# Reworking a Minibinder Against a Bacteroidota RNA-Binding Protein

The target is an RNA-binding protein from Bacteroidota, or possibly one domain of it: MNKTISFNLQNKFIELNKLLKVLSLVETGGQANKLISEGLIEYNGKIETRKRLKVKKGDNIVFGNIIISVL

Starting minibinder: MSSLEQLRALARKYSSPDLSDEERLEFVKRALEIMKGSSSKRLRKIYEIHKSIAETPEEIRKSYRALKFFIRSQ

Folding the sequences together gives this model.
């Protein structure tokens, strides 16, 4: 069963690695970067390895059974 | 043996690239149990994030990969 987390984007974008930290899905930026580079993150349905990808309103991020809806 | 040493041993036992989805699910269940009972705040947090029951093969595989990553990165 997937768990959905909503994130309310206040700015034009948030970098993917910062998003994972802000949601407390990782402890450190290094862990976020490693997680992304190992292909464990899906961005709008495709594996994403760009650590500083600019995530925008309307985007969906998937990590394991967690779905992040960017609002 | 510490919770982390238990998790590492479990990860080694379930390391074959040819694991079935049943074997992956068994790993996920056992890893979550160890994390739930850990004295480590970090491991209990991982449990809380990933404790949802994996039902489909895709969910099982995703949970398996996520937990293996967390164990490996400790």
């Amino acid at each position: 069963m997937n768990k959905t987390i909503s994130f309310n984007l206040q700015n034009k974008f948030i970098e993917l690695n910062k998003l994972l930290k802000v949601l407390s899905l990782v402890e450190t930026g290094g862990q976020a970067n490693k997680l992304i580079s190992e292909g464990l993150i899906e961005y709008n349905g495709k594996i994403e390895t760009r650590k500083r990808l600019k995530v925008k309103k309307g985007d969906n991020i998937v990590f394991g059974n967690i779905i992040i809806s960017v609002l | 043996m510490s919770s982390l040493e238990q998790l590492r041993a479990l990860a080694r036992k379930y390391s074959s690239p040819d694991l079935s989805d049943e074997e992956r699910l068994e790993f996920v269940k056992r890893a979550l149990e160890i994390m739930k009972g850990s004295s480590s705040k970090r491991l209990r947090k991982i449990y809380e994030i990933h404790k949802s029951i994996a039902e489909t093969p895709e969910e099982i595989r995703k949970s398996y990969r996520a937990l293996k990553f967390f164990i490996r990165s400790q």

All structures and binding changes here come from a computational model, not from measurement.

## Mutant 1: E55L

On a first look, E55L is predicted to hurt binding. The replacement trades a charged glutamate in a binder loop for a hydrophobic leucine. Neither design can be placed reliably on the target, so contacts cannot explain the result. The starting design remains the running best.

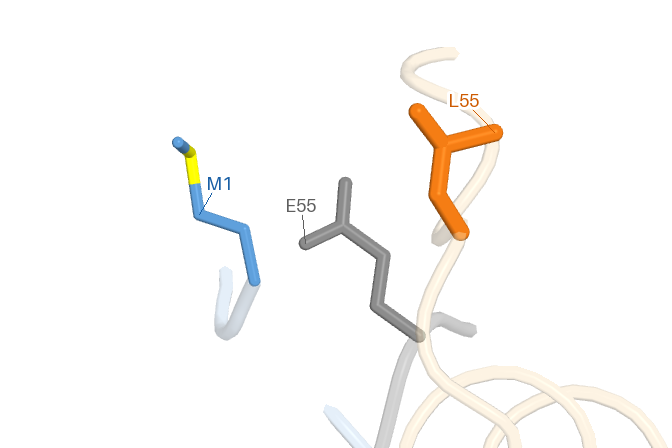
E55L with target Met1, showing the old side chain in gray, the new one in orange and the target in blue. The close-ups each come from a single predicted structure, whose polar contacts are dashed; the text counts only contacts that most of the models share.

## Mutant 2: K62Y

With K62Y, the complex is expected to form less readily. The binder's fourth helix gives up a flexible, positive side chain for an aromatic ring. The binding geometry is uncertain before and after, which leaves the cause open. The binder keeps Lys62.

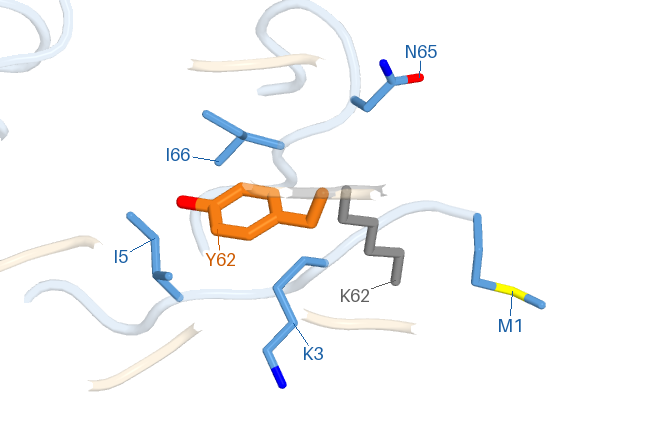
K62Y, with the old binder laid onto the new pose, and target Met1, Lys3, Ile5, Asn65 and Ile66.

## Mutant 3: S52V

Introduced into this binder, S52V improves predicted binding. With serine at this loop position, the binder has no dependable placement. With valine it takes a defined one, in which the new side chain rests against target Met1. A small hydrophobic group probably suits that methionine better than a hydroxyl does. S52V is carried forward as the running best.

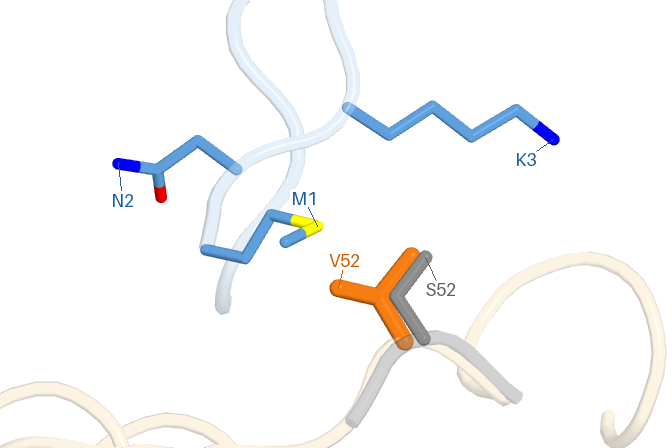
S52V with target Met1, Asn2 and Lys3.

## Mutant 4: F69Y

The F69Y mutant shows much poorer predicted binding. In the running best, Phe69 on the fourth helix nestles among target Gln31, Lys34, Leu35, Glu38 and Leu40. Tyrosine adds only a hydroxyl, yet the binder's placement becomes uncertain. The site may lack the room or the hydrogen-bond partner that a buried hydroxyl needs. Phe69 stays.

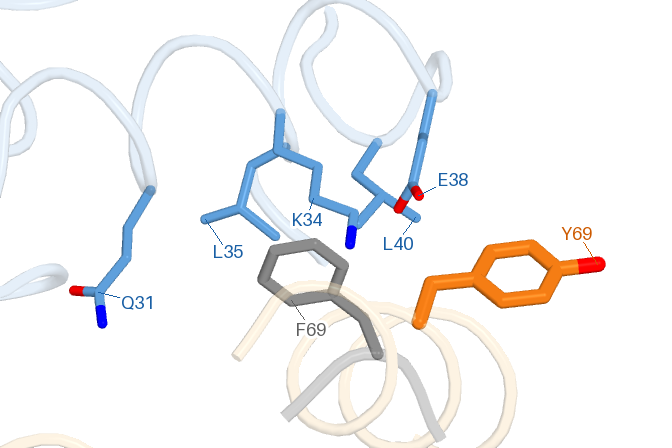
F69Y with target Gln31, Lys34, Leu35, Glu38 and Leu40.

## Mutant 5: F69T

After F69T, the modelled interface is plausibly far less stable. No reliable arrangement remains, and threonine is probably too short and polar to cover target Leu35 and Leu40 as the ring does. Together with F69Y, this suggests a need for a large, wholly nonpolar side chain. The replacement is dropped.

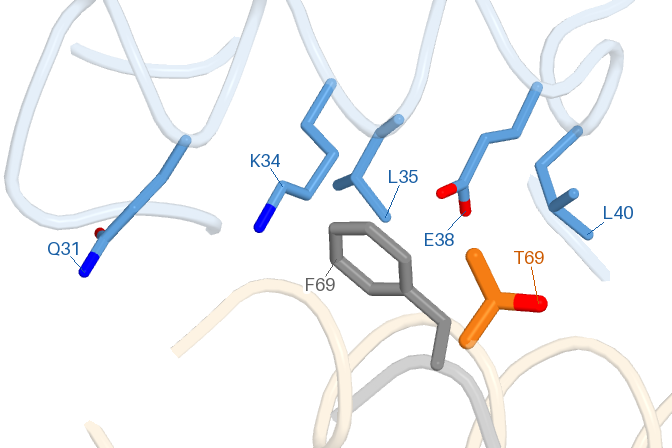
F69T with target Gln31, Lys34, Leu35, Glu38 and Leu40.

## Mutant 6: A54R

Against the running best, A54R is computed to be far worse. Ala54, in a binder loop, only grazes target Asn65, but arginine here leaves the complex poorly defined. A residue with little contact is not necessarily free to grow, and this one may have little room. Ala54 stays.

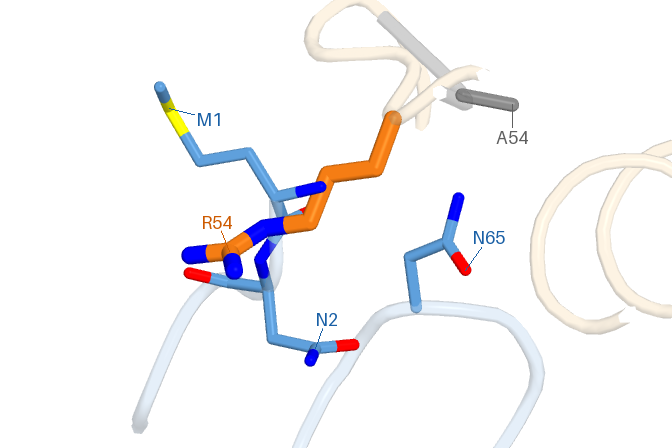
A54R laid onto the earlier design's pose, with target Met1, Asn2 and Asn65.

## Mutant 7: I53V

I53V seems neutral for predicted binding. Ile53, in the same binder loop, makes marginal contact with target Met1, while the shorter valine forms a backbone-to-backbone hydrogen bond with it. That bond brings no evident advantage, and the running best is unchanged.

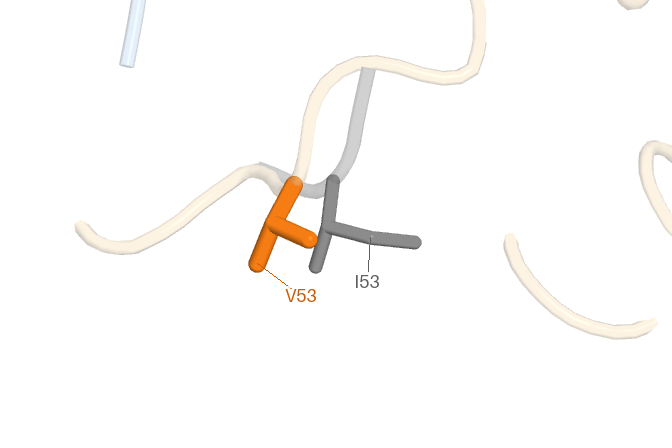
I53V, with no target residue close enough to be drawn.

## Mutant 8: R42K

If the binder takes R42K, the complex is expected to form about as readily. Arg42, on its third helix, lies against target Glu27. Lysine keeps that contact and makes a salt bridge too. Either long, positive side chain appears to suit this acidic neighbour, and Arg42 is retained.

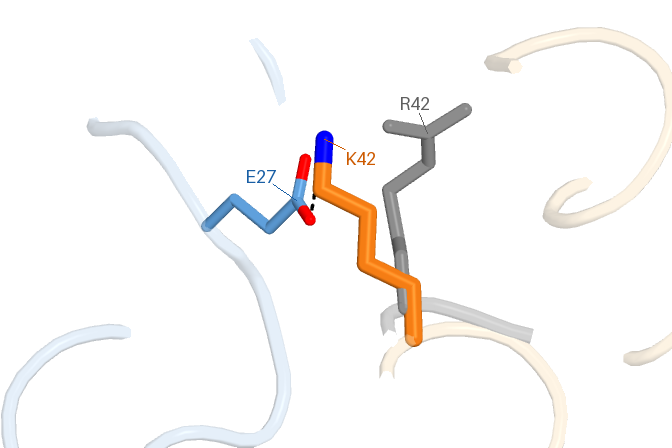
R42K with target Glu27.

## Mutant 9: R72I

In this binder, R72I severely impairs predicted binding. Arg72, on the fourth helix, forms a salt bridge with target Glu38. Isoleucine cannot pair with a carboxylate, and the mutant has no trustworthy placement. The charge pair probably helps anchor this end of the helix, and Arg72 stays.

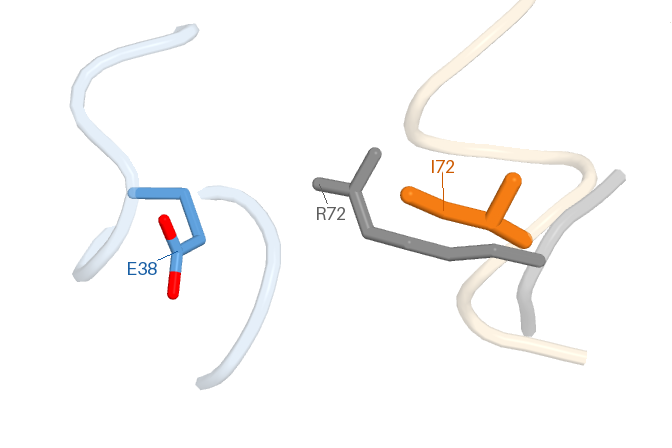
R72I with target Glu38.

## Mutant 10: A54H

The A54H mutant shows much weaker binding in the model. The loop alanine's light touch on target Asn65 gives way to an uncertain complex. Histidine and arginine differ in shape and usual charge, so their shared bulk is the likelier problem. The replacement is set aside.

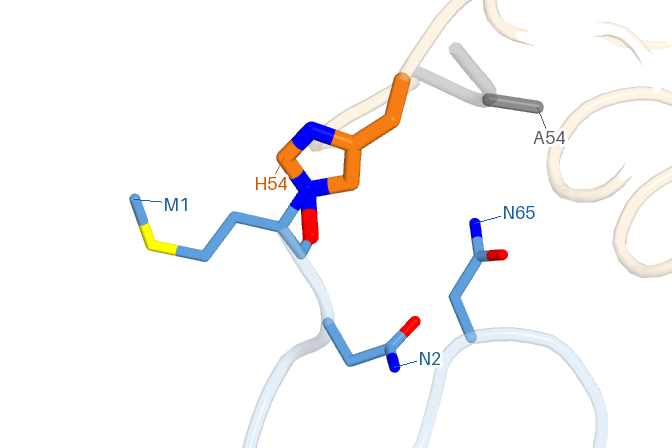
A54H with target Met1, Asn2 and Asn65.

## Mutant 11: I49M

After I49M, the predicted interface is plausibly as stable as before. Ile49, on the binder's third helix, contacts target Leu25 and Ile66. Methionine meets only Leu25, and binder Glu59 also loses its contact with target Asn65. Keeping a hydrophobic group against Leu25 may be enough. With no gain, Ile49 remains.

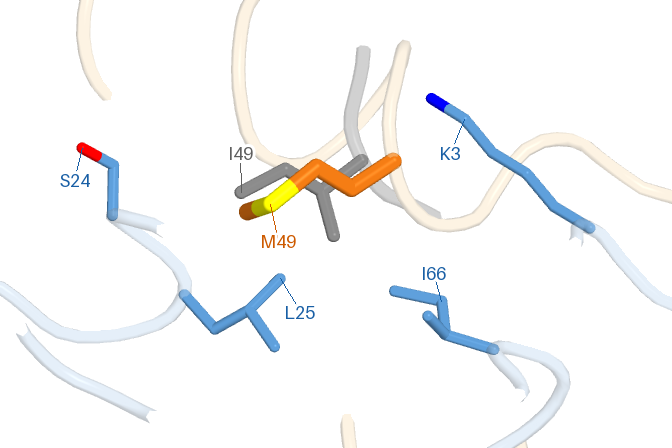
I49M with target Lys3, Ser24, Leu25 and Ile66.

## Mutant 12: I53T

Compared with the running best, I53T is computed to be roughly equivalent. Where isoleucine brushes target Met1, threonine makes the same main-chain hydrogen bond as valine. Polar and nonpolar replacements fare alike, suggesting that this loop side chain contributes little. The binder keeps Ile53.

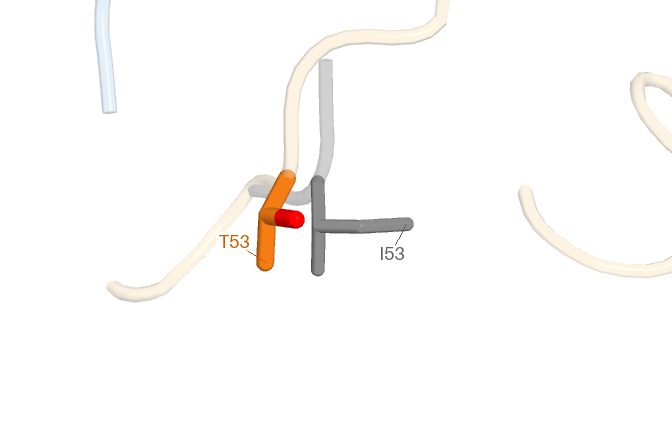
I53T, with no target residue near enough to appear.

## Mutant 13: F70L

F70L seems to help predicted binding greatly. Phe70, on the binder's fourth helix, touches target Gln31 and Phe63, whereas leucine touches only Phe63. Binder Phe69 also loses contact with Gln31.

The gains lie elsewhere: binder Glu48 makes a backbone hydrogen bond to target Lys3, binder His50 meets target Ile66, and binder Val52 reaches target Asn2. The smaller hydrophobic side chain may let the whole binder settle more comfortably, which is a reason to look beyond the replaced residue. F70L joins S52V in the running best.

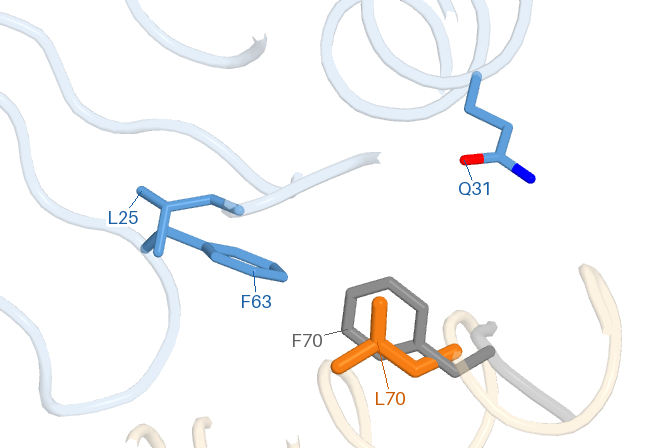
F70L with target Leu25, Gln31 and Phe63.

## Mutant 14: R65Q

With R65Q, the complex is predicted to form about as readily as before. Both arginine and glutamine lean from the binder's fourth helix onto target Leu40. A leucine offers no partner for a charge, so the contact probably relies on the methylene groups both side chains have. Arg65 is retained.

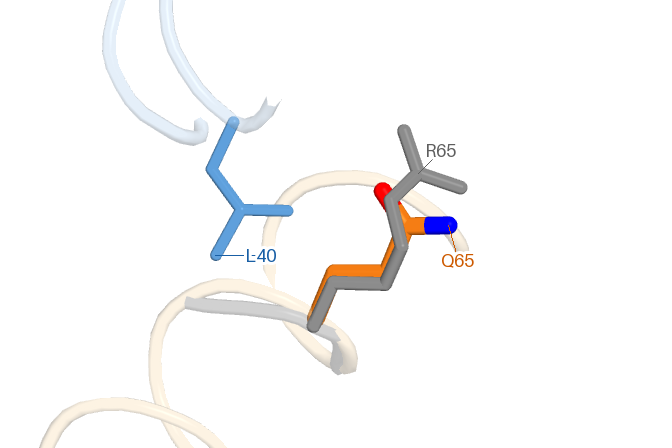
R65Q with target Leu40.

## Mutant 15: A54P

Placed in the binder loop, A54P has little effect on predicted binding. Proline skims target Asn65 just as alanine does. Binder His50 loses contact with target Ile66, and binder Val52 with target Asn2 and Lys3, at no apparent cost. Tolerance of compact proline fits the idea that size matters here. The running best keeps Ala54.

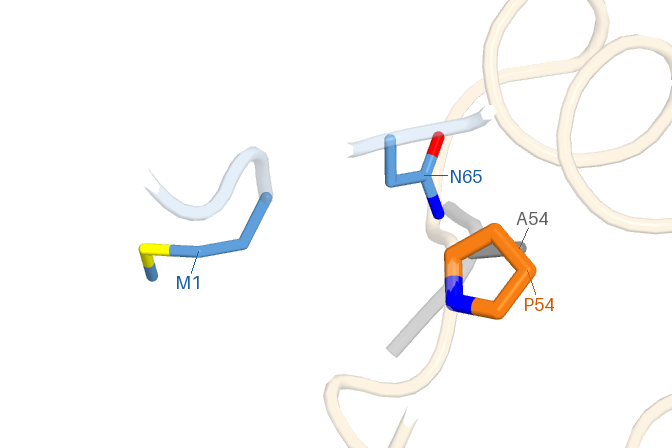
A54P with target Met1 and Asn65.

## Mutant 16: A66Y

The A66Y mutant shows far poorer computed binding. Ala66, on the binder's fourth helix, sits directly against target Phe63, and with tyrosine the binder can no longer be placed with confidence. Where a methyl group already reaches the target, a large ring probably forces the surfaces apart. Ala66 stays.

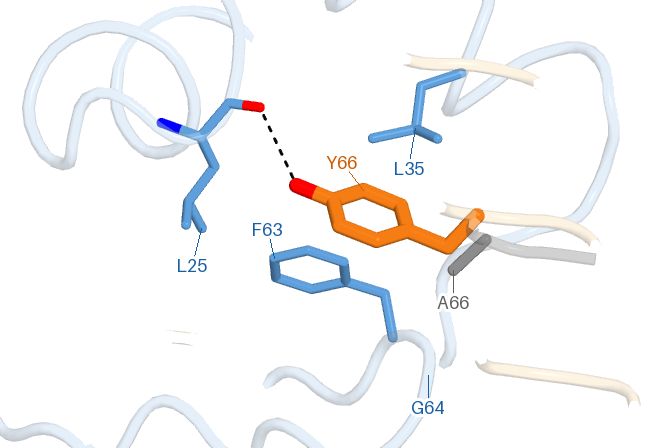
A66Y with target Leu25, Leu35, Phe63 and Gly64.

## Mutant 17: S73Y

After S73Y, the modelled interface is plausibly less stable. Ser73, near the end of the binder's fourth helix, makes a backbone hydrogen bond to target Gln31. Tyrosine preserves it, lies against target Gln31 and Lys34, and hydrogen-bonds to target Glu38.

These added contacts do not explain the decline. One possibility is that accommodating the bulky ring costs more than its contacts return. The replacement is not kept.

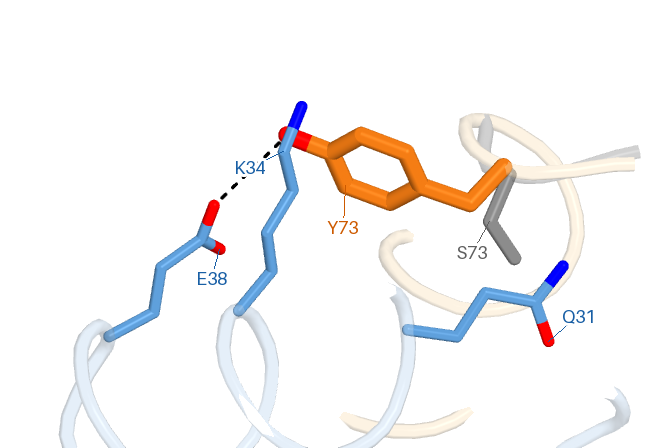
S73Y with target Gln31, Lys34 and Glu38.

## Mutant 18: K62R

Set beside the running best, K62R is predicted to be about equal. Binder Lys62, on the fourth helix, forms a salt bridge with target Glu42 and contacts target Gly64. Arginine keeps both and reaches target Val62, while binder Glu59 gains a hydrogen bond to target Asn2. The preserved charge pair may matter more than these additions. Lys62 remains.

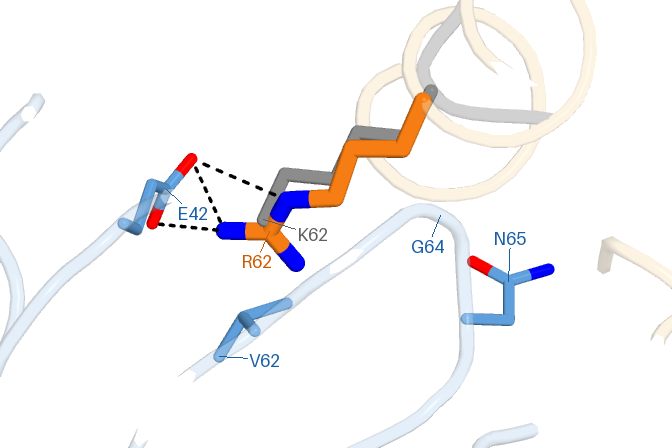
K62R with target Glu42, Val62, Gly64 and Asn65.

## Mutant 19: S73V

In the model, S73V seems to help binding. Valine keeps serine's backbone hydrogen bond to target Gln31 and also packs against that residue. Tyrosine makes this contact too, so valine's advantage probably lies in supplying it with little added bulk. S73V is carried forward.

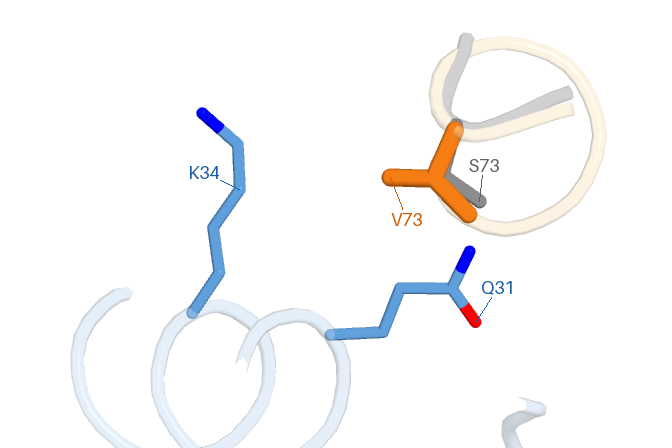
S73V with target Gln31 and Lys34.

## The overall best: S52V/F70L/S73V

The best design carries S52V/F70L/S73V. It is predicted to bind far better than the start, and its interface is modelled with confidence.

Final sequence: MSSLEQLRALARKYSSPDLSDEERLEFVKRALEIMKGSSSKRLRKIYEIHKVIAETPEEIRKSYRALKFLIRVQ

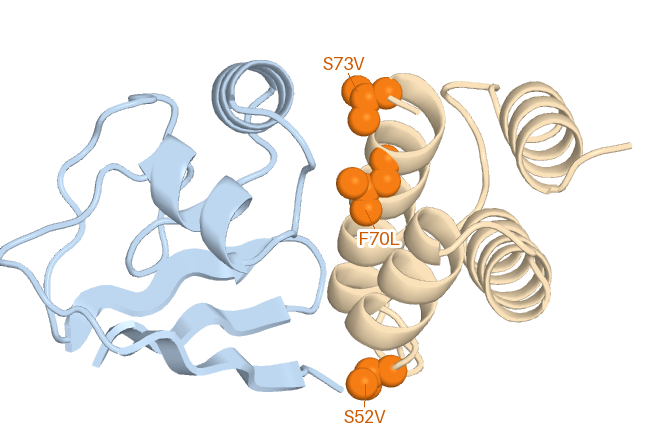
The whole final complex, with the target in pale blue, the binder in pale orange and the S52V/F70L/S73V side chains as orange spheres.

## What this target wants from a binder

The predictions favor a closely fitted hydrophobic centre on the binder's fourth helix. Binder Phe69 covers target Leu35 and Leu40 along with Lys34 and Glu38, while a small alanine at binder position 66 and a leucine at 70 meet target Phe63. From the third helix, binder His50 also contacts Phe63, and isoleucine or methionine at 49 covers target Leu25. Compact valines are favored over serines at binder positions 52 and 73, against target Met1 and Gln31 respectively.

Around this centre, the favored design pairs positive side chains with the target's glutamates: binder Arg72 with Glu38, lysine or arginine at 62 with Glu42, and either one at 42 with Glu27. Binder positions 53 and 65 tolerate the replacements tried without gaining from them.

The predictions argue against bulky side chains at binder positions 54, 66 and 73, phenylalanine in place of leucine at 70, tyrosine or threonine at 69, and trading the charge at 72 for isoleucine. Overall, they favor side chains sized to their sites over those that merely add contacts.